Engineer: The target is a MerR family transcriptional regulator from Actinomycetes, possibly one domain of it: MRVGELAEATGVAPRMLRYYEEQGLLTSHREPNGYRSYDDTSVERVRTVRSLIASGLPTRLVRIVLDVEALANAELPPSCSREFAEMMSAELTALEDKIACLTKSRDTVTRYLERTEHGDLVGAAHPA

The starting design is a 68-residue minibinder: QSIEEFIEKEFKRLEPFAKSPELRKAIRELEREMKKEFSKNPTPGARDVVRIVILRVLLAMQRKARRQ

Here is the predicted structure of the unmutated complex.
């Protein structure tokens, strides 16, 4: 696909896609006509890069994370699926606990705003 | 618990699943670079970022296992 199609599919501006390429986070190919071309994996790659940057990683660390992920994907799978599943279950539990804590915090702020004259600020990002 | 100790604890969770020397080396490099970054630029969200990275590496290992 061309850069315009990738930009539309990901919501990332073409200038930012060029920046990702300059940082070694995205790869293009040259067509015989000179246009840059991106393969089918580029959409997910850009989404991953955007997500990691939005999480607070500098691009240098994003590149290292992607390199580690590529090596992990290339390895033979572990033979013990239960040990891996147990670790993933523990991670899920930790995530659920974090979500519950954040939900309580959101509810606290929401109740404060609703009990004051500023209840109109609740839902600014989440229309009812 | 310091951010460095937290990072070390989280990265130890990967050790049973990283079998190749190449992957182990890459994971150690990532751990070192994350400790350097978040010691130099401490942020309130750094622990959440560490956990996101750990989850992504774990999922990368799982994707290959699921294809079989």
């Amino acid at each position: 696909m061309r850069v315009g199609e990738l930009a539309e599919a990901t919501g990332v501006a073409p200038r930012m896609l060029r920046y990702y390429e300059e940082q070694g986070l995205l790869t293009s190919h040259r067509e015989p006509n000179g246009y840059r071309s991106y393969d089918d994996t580029s959409v997910e790659r850009v989404r991953t890069v955007r997500s990691l940057i939005a999480s607070g990683l500098p691009t240098r660390l994003v590149r290292i994370v992607l390199d580690v992920e590529a090596l992990a994907n290339a390895e033979l799978p572990p033979s013990c699926s239960r040990e891996f599943a147990e670790m993933m279950s523990a991670e899920l539990t930790a995530l659920e606990d974090k979500i519950a804590c954040l939900t309580k915090s959101r509810d606290t702020v929401t109740r404060y705003l609703e009990r004051t004259e500023h209840g109109d600020l609740v839902g600014a990002a989440h229309p009812a | 618990q310091s951010i460095e100790e937290f990072i070390e604890k989280e990265f130890k969770r990967l050790e049973p699943f990283a079998k190749s020397p190449e992957l182990r080396k890459a994971i150690r490099e990532l751990e070192r670079e994350m400790k350097k970054e978040f010691s130099k630029n401490p942020t309130p969200g750094a622990r959440d970022v560490v956990r996101i990275v750990i989850l992504r590496v774990l999922l990368a290992m799982q994707r290959k296992a699921r294809r079989q």

What is the site like?

Analyst: It is mostly helical. The target offers a nonpolar surface including Leu57, Leu61, Ile64, Val65, Val68, Leu71, Phe84 and Met87, bordered by charged residues such as Arg60, Glu75, Glu91 and Lys98. All structures here, and every verdict on whether binding rises, falls or holds, come from computation rather than measurement. Each trial modifies the binder's best version so far, the reference.

Engineer: The first trial puts alanine in place of Phe17, lysine in place of Asp48 and glutamate in place of Lys64. What happens?

Analyst: The calculation disfavors it. Phe17, in the binder's first helix, rests on the target's Glu83, Phe84 and Met87; alanine keeps only Phe84. The charge reversals lose a salt bridge to target Lys98 and a contact with target Pro77. Any of these losses could matter.

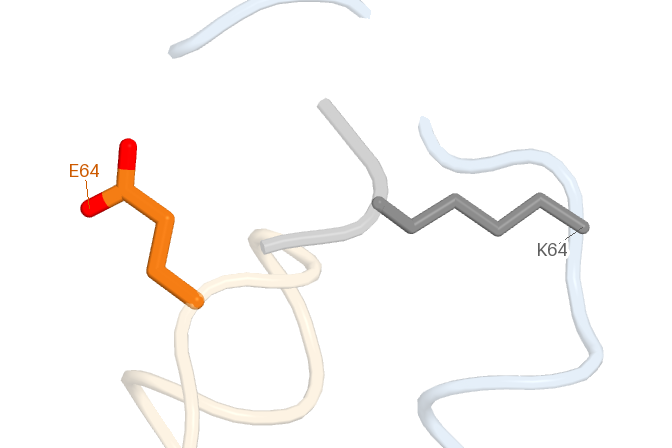
Glutamate in place of Lys64, with the old binder overlaid on the new pose, old side chain gray, new orange, and no target residue (blue elsewhere) near enough to draw. In every panel, a dashed line is a polar contact in that particular model; some don't hold up in repeat predictions, and the text doesn't count them.

Engineer: What about lysine in place of Ile27 and tryptophan in place of Leu30, in the second helix?

Analyst: They are strongly disfavored, and no reliable bound arrangement emerges. Leu30 nestles against the target's Ile64, Val65 and Val68, while Ile27 grazes Val68. Extra bulk or a charge may be hard to accommodate there.

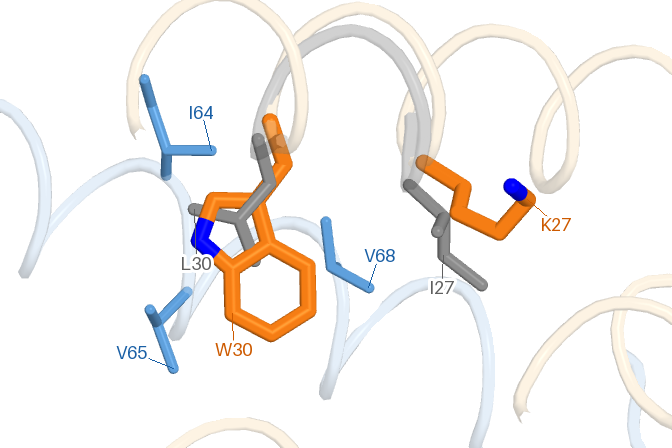
Tryptophan in place of Leu30 and lysine in place of Ile27, by target Ile64, Val65 and Val68.

Engineer: And arginine in place of Phe17, lysine in place of Ser20 and isoleucine in place of Leu30?

Analyst: Again the calculation strongly disfavors the set, leaving the binder's placement uncertain. It alters two nonpolar anchors and the loop serine that hydrogen-bonds to target Glu75, so blame cannot be assigned.

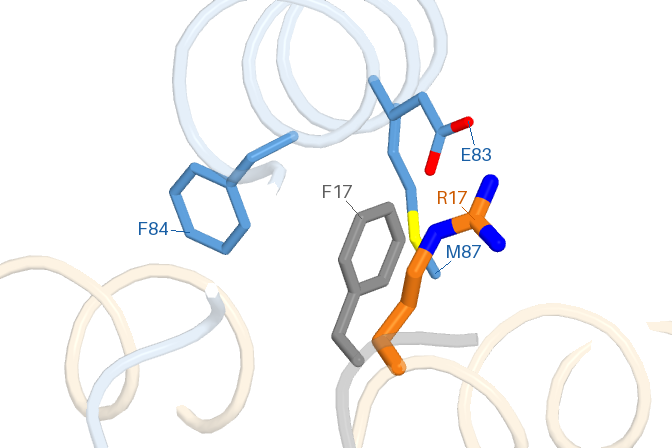
Arginine in place of Phe17, by target Glu83, Phe84 and Met87.

Engineer: How do glutamine in place of Lys25, isoleucine in place of Glu29 and leucine in place of Ile52 fare?

Analyst: They are favored, and this design becomes the reference. Binder positions 25 and 29 make no lasting target contact, and position 52, in the third helix, brushes the target's Leu52 and Ser55 both before and after. The contacts don't explain the gain.

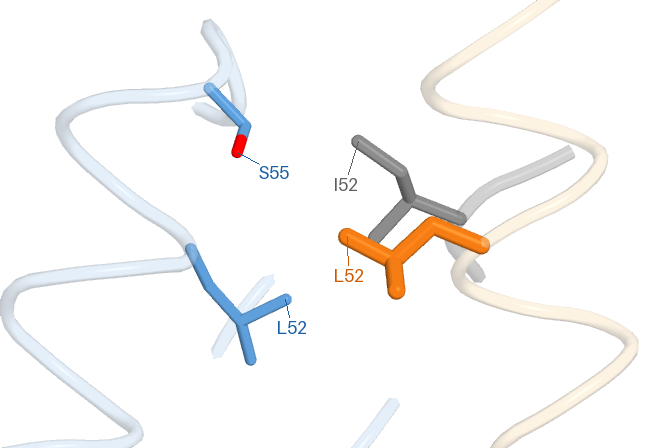
Leucine in place of Ile52, by target Leu52 and Ser55.

Engineer: Next come arginine in place of Lys19, valine in place of Ala26 and tryptophan in place of Leu52.

Analyst: The calculation is indifferent, so the reference stays. Valine sits more firmly on the target's Val68 and Leu71, tryptophan covers its Ser51, Leu52 and Ser55, and arginine only skims its Glu75. Added contact need not improve predicted binding.

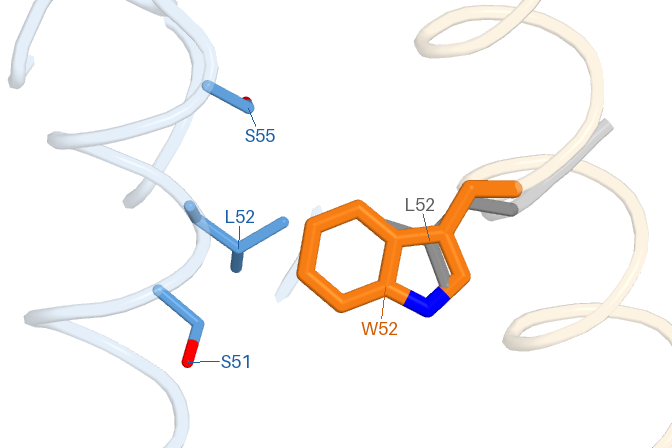
Tryptophan in place of Leu52, by target Ser51, Leu52 and Ser55.

Engineer: What of leucine in place of Glu22, tyrosine in place of Leu30 and threonine in place of Ala60?

Analyst: That trial is heavily disfavored, with no dependable complex. In the reference, Glu22 hardly reaches target Leu71 and Ala60 lies against target Glu69. Leu30 is the recurring suspect, as tyrosine may be too large and polar for its nonpolar seat.

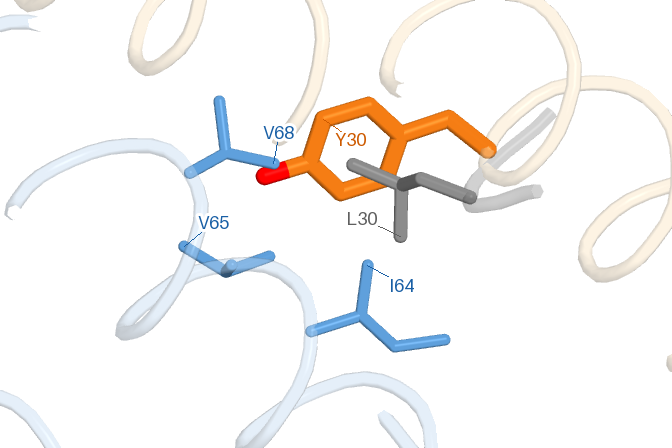
Tyrosine in place of Leu30, by target Ile64, Val65 and Val68.

Engineer: Suppose we take tyrosine in place of Arg51, valine in place of Arg56 and glycine in place of Ala65?

Analyst: The result is neutral, and none is kept. Valine trades a salt bridge with target Glu69 for contact with target Thr48 and Val65, suggesting the bridge is dispensable. Position 51 stays marginal beside target Glu91, and binder position 65 stays unengaged.

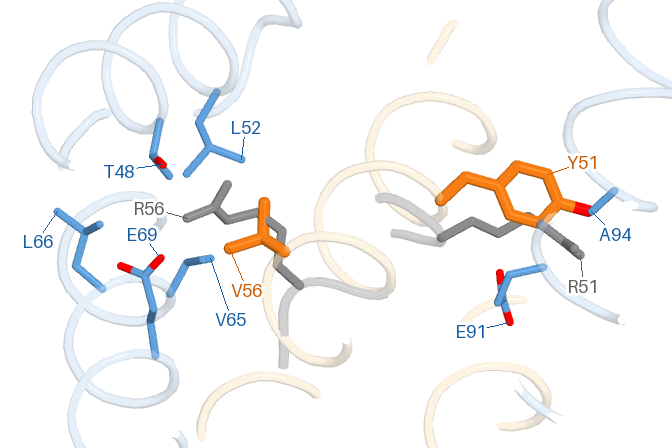
Valine in place of Arg56 and tyrosine in place of Arg51, with target residues including Thr48, Val65, Glu69 and Glu91.

Engineer: How about methionine in place of Leu52 and tyrosine in place of Ala60?

Analyst: The pair is disfavored by the calculation. Methionine settles against the target's Leu52, and tyrosine extends past its Glu69 to Asn73. These added contacts don't explain the decline, though the ring may crowd a spot suited to alanine.

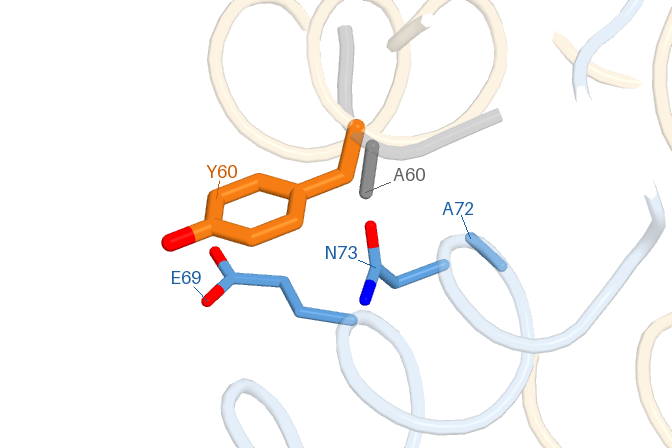
Tyrosine in place of Ala60, by target Glu69, Ala72 and Asn73.

Engineer: And isoleucine in place of Val53 with asparagine in place of Arg63?

Analyst: They come out about even, leaving the reference unchanged. Isoleucine keeps target Val65 and adds Leu57, while the shorter asparagine loses arginine's hydrogen bond to target Asn73. The effects may cancel, or both be small.

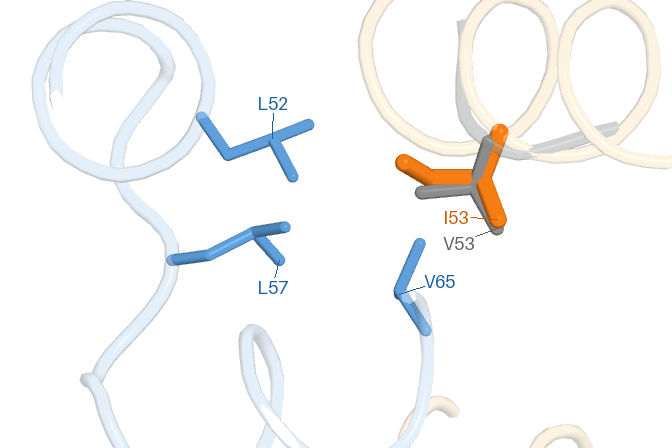
Isoleucine in place of Val53, by target Leu52, Leu57 and Val65.

Engineer: What follows from tryptophan in place of Ala26 and leucine in place of Ala65?

Analyst: The calculation disfavors them. Where alanine had only glancing contact, tryptophan spreads over the target's Ile64, Val68 and Leu71. Leucine, near the binder's end, newly meets target Pro77. Nothing in these contacts accounts for the drop.

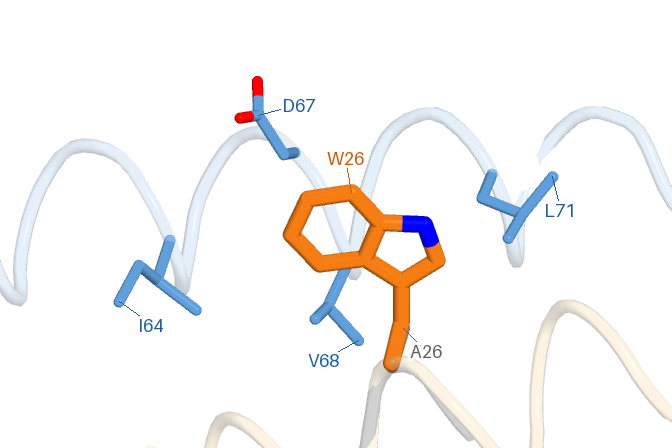
Tryptophan in place of Ala26, by target Ile64, Asp67, Val68 and Leu71.

Engineer: Now consider tyrosine in place of both Asp48 and Leu52.

Analyst: Neither favored nor disfavored, they are not carried forward. Tyr48 leans on target Lys98 instead of forming a salt bridge, and Tyr52 hydrogen-bonds to target Ser51 while covering the target's Leu52 and Ser55. This edge appears to tolerate rings.

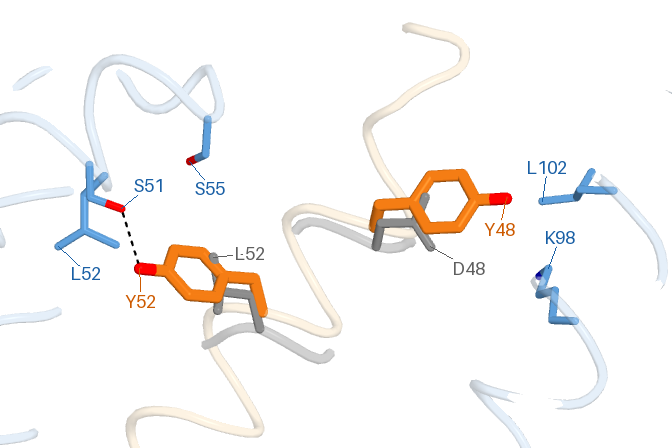
Tyrosine in place of Leu52 and Asp48, by target Ser51, Leu52, Ser55, Lys98 and Leu102.

Engineer: What about phenylalanine in place of Leu23, methionine in place of Leu55 and lysine in place of Leu58?

Analyst: The calculation sees little difference, and the reference holds. Phenylalanine retains the target's Leu71, Ala72 and Glu75; methionine keeps its Glu91 but loses Met88. Lysine preserves contact with target Phe84, Met87 and Met88, presumably through its hydrocarbon stem, and forms a salt bridge with Glu91.

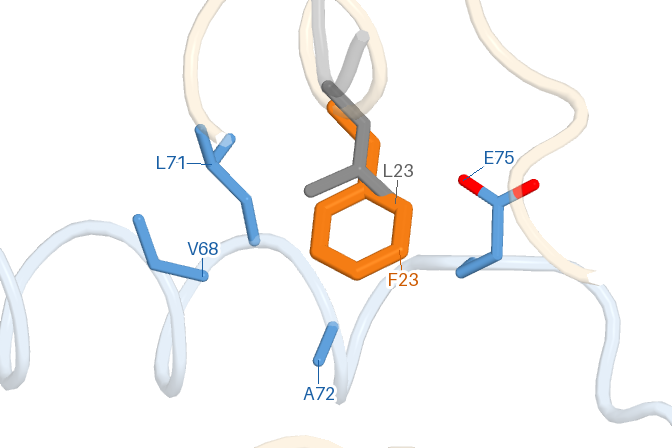
Phenylalanine in place of Leu23, by target Val68, Leu71, Ala72 and Glu75.

Engineer: And tyrosine in place of Arg13, serine in place of Lys19 and methionine in place of Val53?

Analyst: These are strongly disfavored. Tyrosine loses arginine's salt bridge to target Glu91 and its contact with Met87. Methionine still meets target Val65 and serine remains peripheral, but the binder shifts, pulling its Phe17 and Leu58 off target Phe84. Losing the arginine or lengthening residue 53 could be responsible.

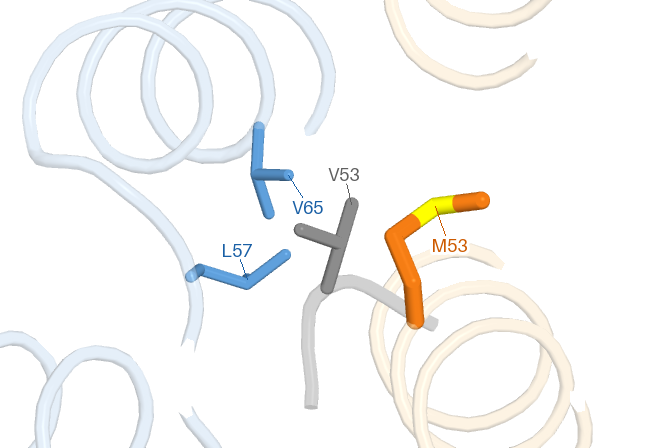
Methionine in place of Val53, by target Leu57 and Val65.

Engineer: How do glutamate in place of Ala26, valine in place of Leu30 and histidine in place of Glu33 do?

Analyst: They are sharply disfavored by the calculation, which finds no trustworthy placement. Valine may underfill Leu30's seat, glutamate brings charge near target Val68 and Leu71, and Glu33 can no longer pair with target Arg60.

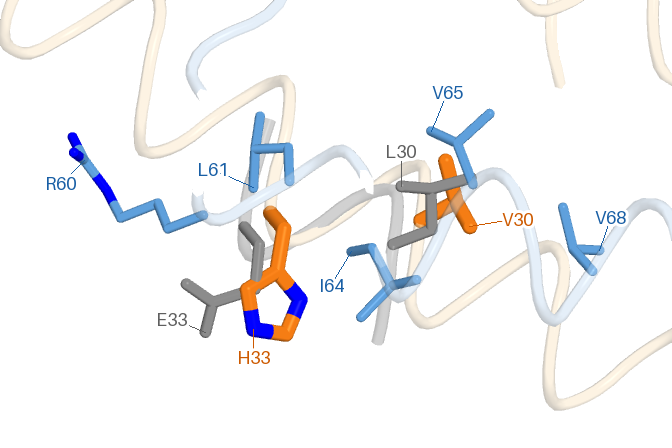
Valine in place of Leu30 and histidine in place of Glu33, by target Arg60, Leu61, Ile64, Val65 and Val68.

Engineer: What of tryptophan in place of Glu33 and serine in place of Val49?

Analyst: This trial is disfavored. Tryptophan lies on target Leu61 and Ile64 without the Arg60 salt bridge. Serine hydrogen-bonds to the backbone of target Ser55 but gives up valine's contact with target Leu57, possibly a poor exchange on a nonpolar surface.

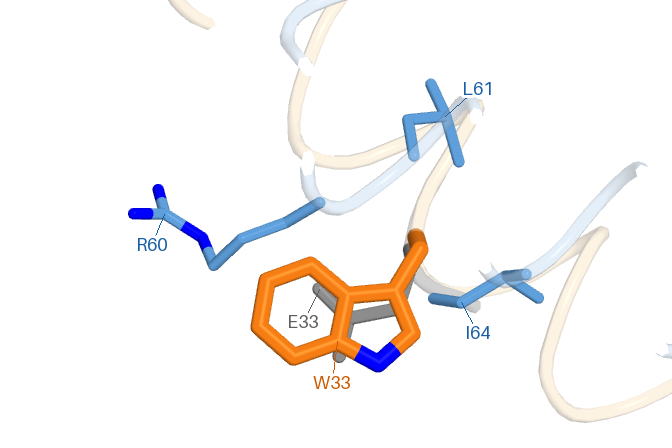
Tryptophan in place of Glu33, by target Arg60, Leu61 and Ile64.

Engineer: Next are arginine in place of Glu22 and lysine in place of Arg56.

Analyst: The calculation favors them, and both enter the reference. Arg22 forms a salt bridge with target Glu75, which glutamate would tend to repel. Lysine leaves target Glu69 for the target's Thr48 and Leu52, while binder Leu23 and Met61 gain target Leu76. The new charge pairing is a plausible contributor, but it isn't isolated.

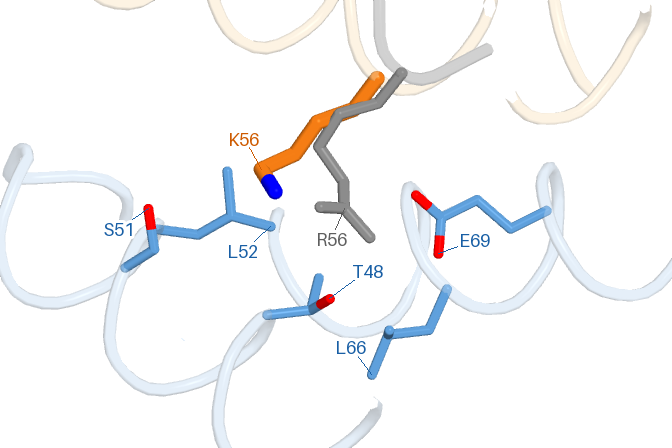
Lysine in place of Arg56, with target residues including Thr48, Leu52 and Glu69.

Engineer: And arginine in place of Ala26, histidine in place of Leu30 and threonine in place of Lys56?

Analyst: They are heavily disfavored, and the bound position is unresolved. Arginine and histidine bring polar groups to the nonpolar stretch around target Val68, and threonine shortens the side chain reaching target Thr48 and Leu52. Leu30 again looks important, though it never changes alone.

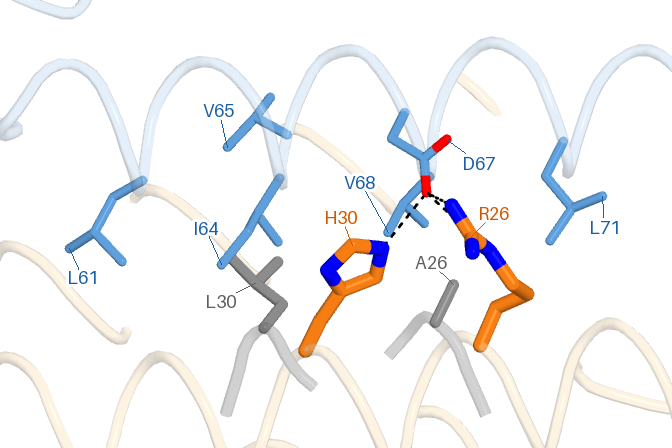
Histidine in place of Leu30 and arginine in place of Ala26, with target residues including Ile64, Val65, Val68 and Leu71.

Engineer: What happens with tyrosine in place of Phe17, aspartate in place of Ser20 and isoleucine in place of Val53?

Analyst: The calculation disfavors this by a wide margin. Tyrosine keeps target Phe84 and Met87 but loses Glu83, and isoleucine adds target Leu57, as in its earlier neutral trial. Aspartate holds target Glu75 only by a backbone hydrogen bond, and binder Arg22 loses its salt bridge there, so repulsion between the acids is a reasonable inference.

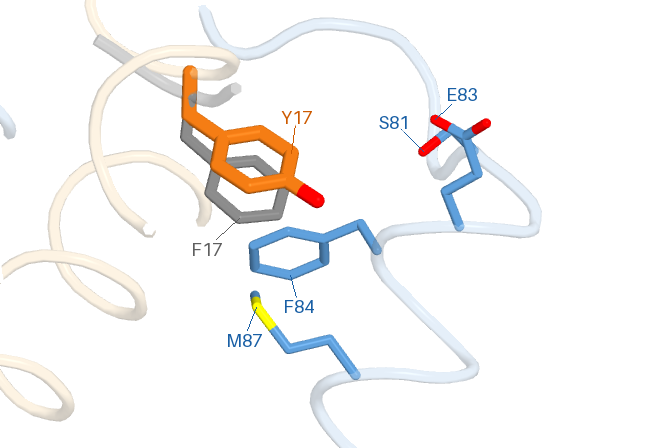
Tyrosine in place of Phe17, by target Ser81, Glu83, Phe84 and Met87.

Engineer: How about glutamine in place of Glu33, tyrosine in place of Glu37 and asparagine in place of Gln62?

Analyst: The set is favored and becomes the reference. Both salt bridges to target Arg60 disappear, yet glutamine keeps the target's Leu61 and Ile64, and tyrosine its Pro58 and Leu61. Asparagine retains target Phe84 but drops a hydrogen bond to Ser81. Uncharged side chains may suit the surface around Leu61, though no single replacement can be credited.

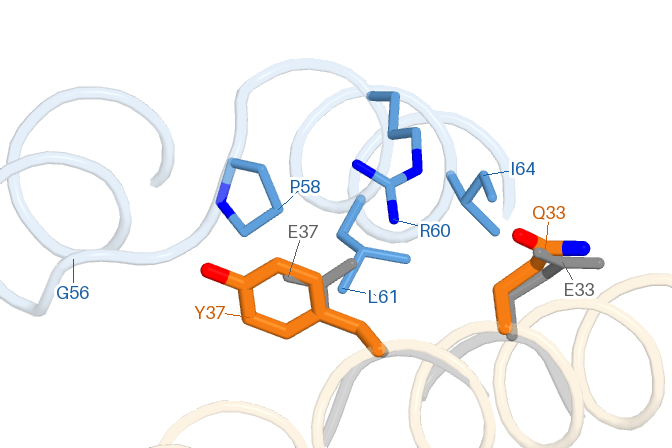
Tyrosine in place of Glu37 and glutamine in place of Glu33, by target Gly56, Pro58, Arg60, Leu61 and Ile64.

Engineer: Which design is best overall?

Analyst: That one, which the calculation strongly favors over the start, with a confidently predicted interface. It carries Arg22, Gln25, Ile29, Gln33, Tyr37, Leu52, Lys56 and Asn62: QSIEEFIEKEFKRLEPFAKSPRLRQAIRILERQMKKYFSKNPTPGARDVVRLVILKVLLAMNRKARRQ

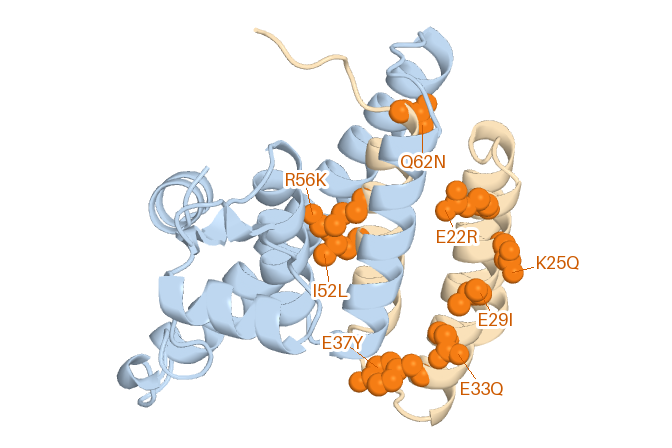
The final complex, with the target pale blue, the binder pale orange and side chains differing from the start as orange spheres.

Engineer: So what does this target want from a binder?

Analyst: The predictions favor a close nonpolar fit. That means leucine at binder position 30 against target Ile64, Val65 and Val68, since every trial replacing it loses a reliable complex. It also means phenylalanine at 17 against target Phe84 and Met87, supported by nonpolar side chains at 23, 49 and 53.

Around that core, they favor binder Arg13 facing target Glu91, Ser20 and Arg22 facing target Glu75, and Gln33 and Tyr37 over target Leu61. Salt bridges to the target's Arg60 and Glu69 appear optional, and binder position 52 tolerates leucine or a ring.

They lean against an acid at binder position 20, charge or great bulk at 26, and anything larger than alanine at 60. Because replacements always come in groups, these preferences remain inferences.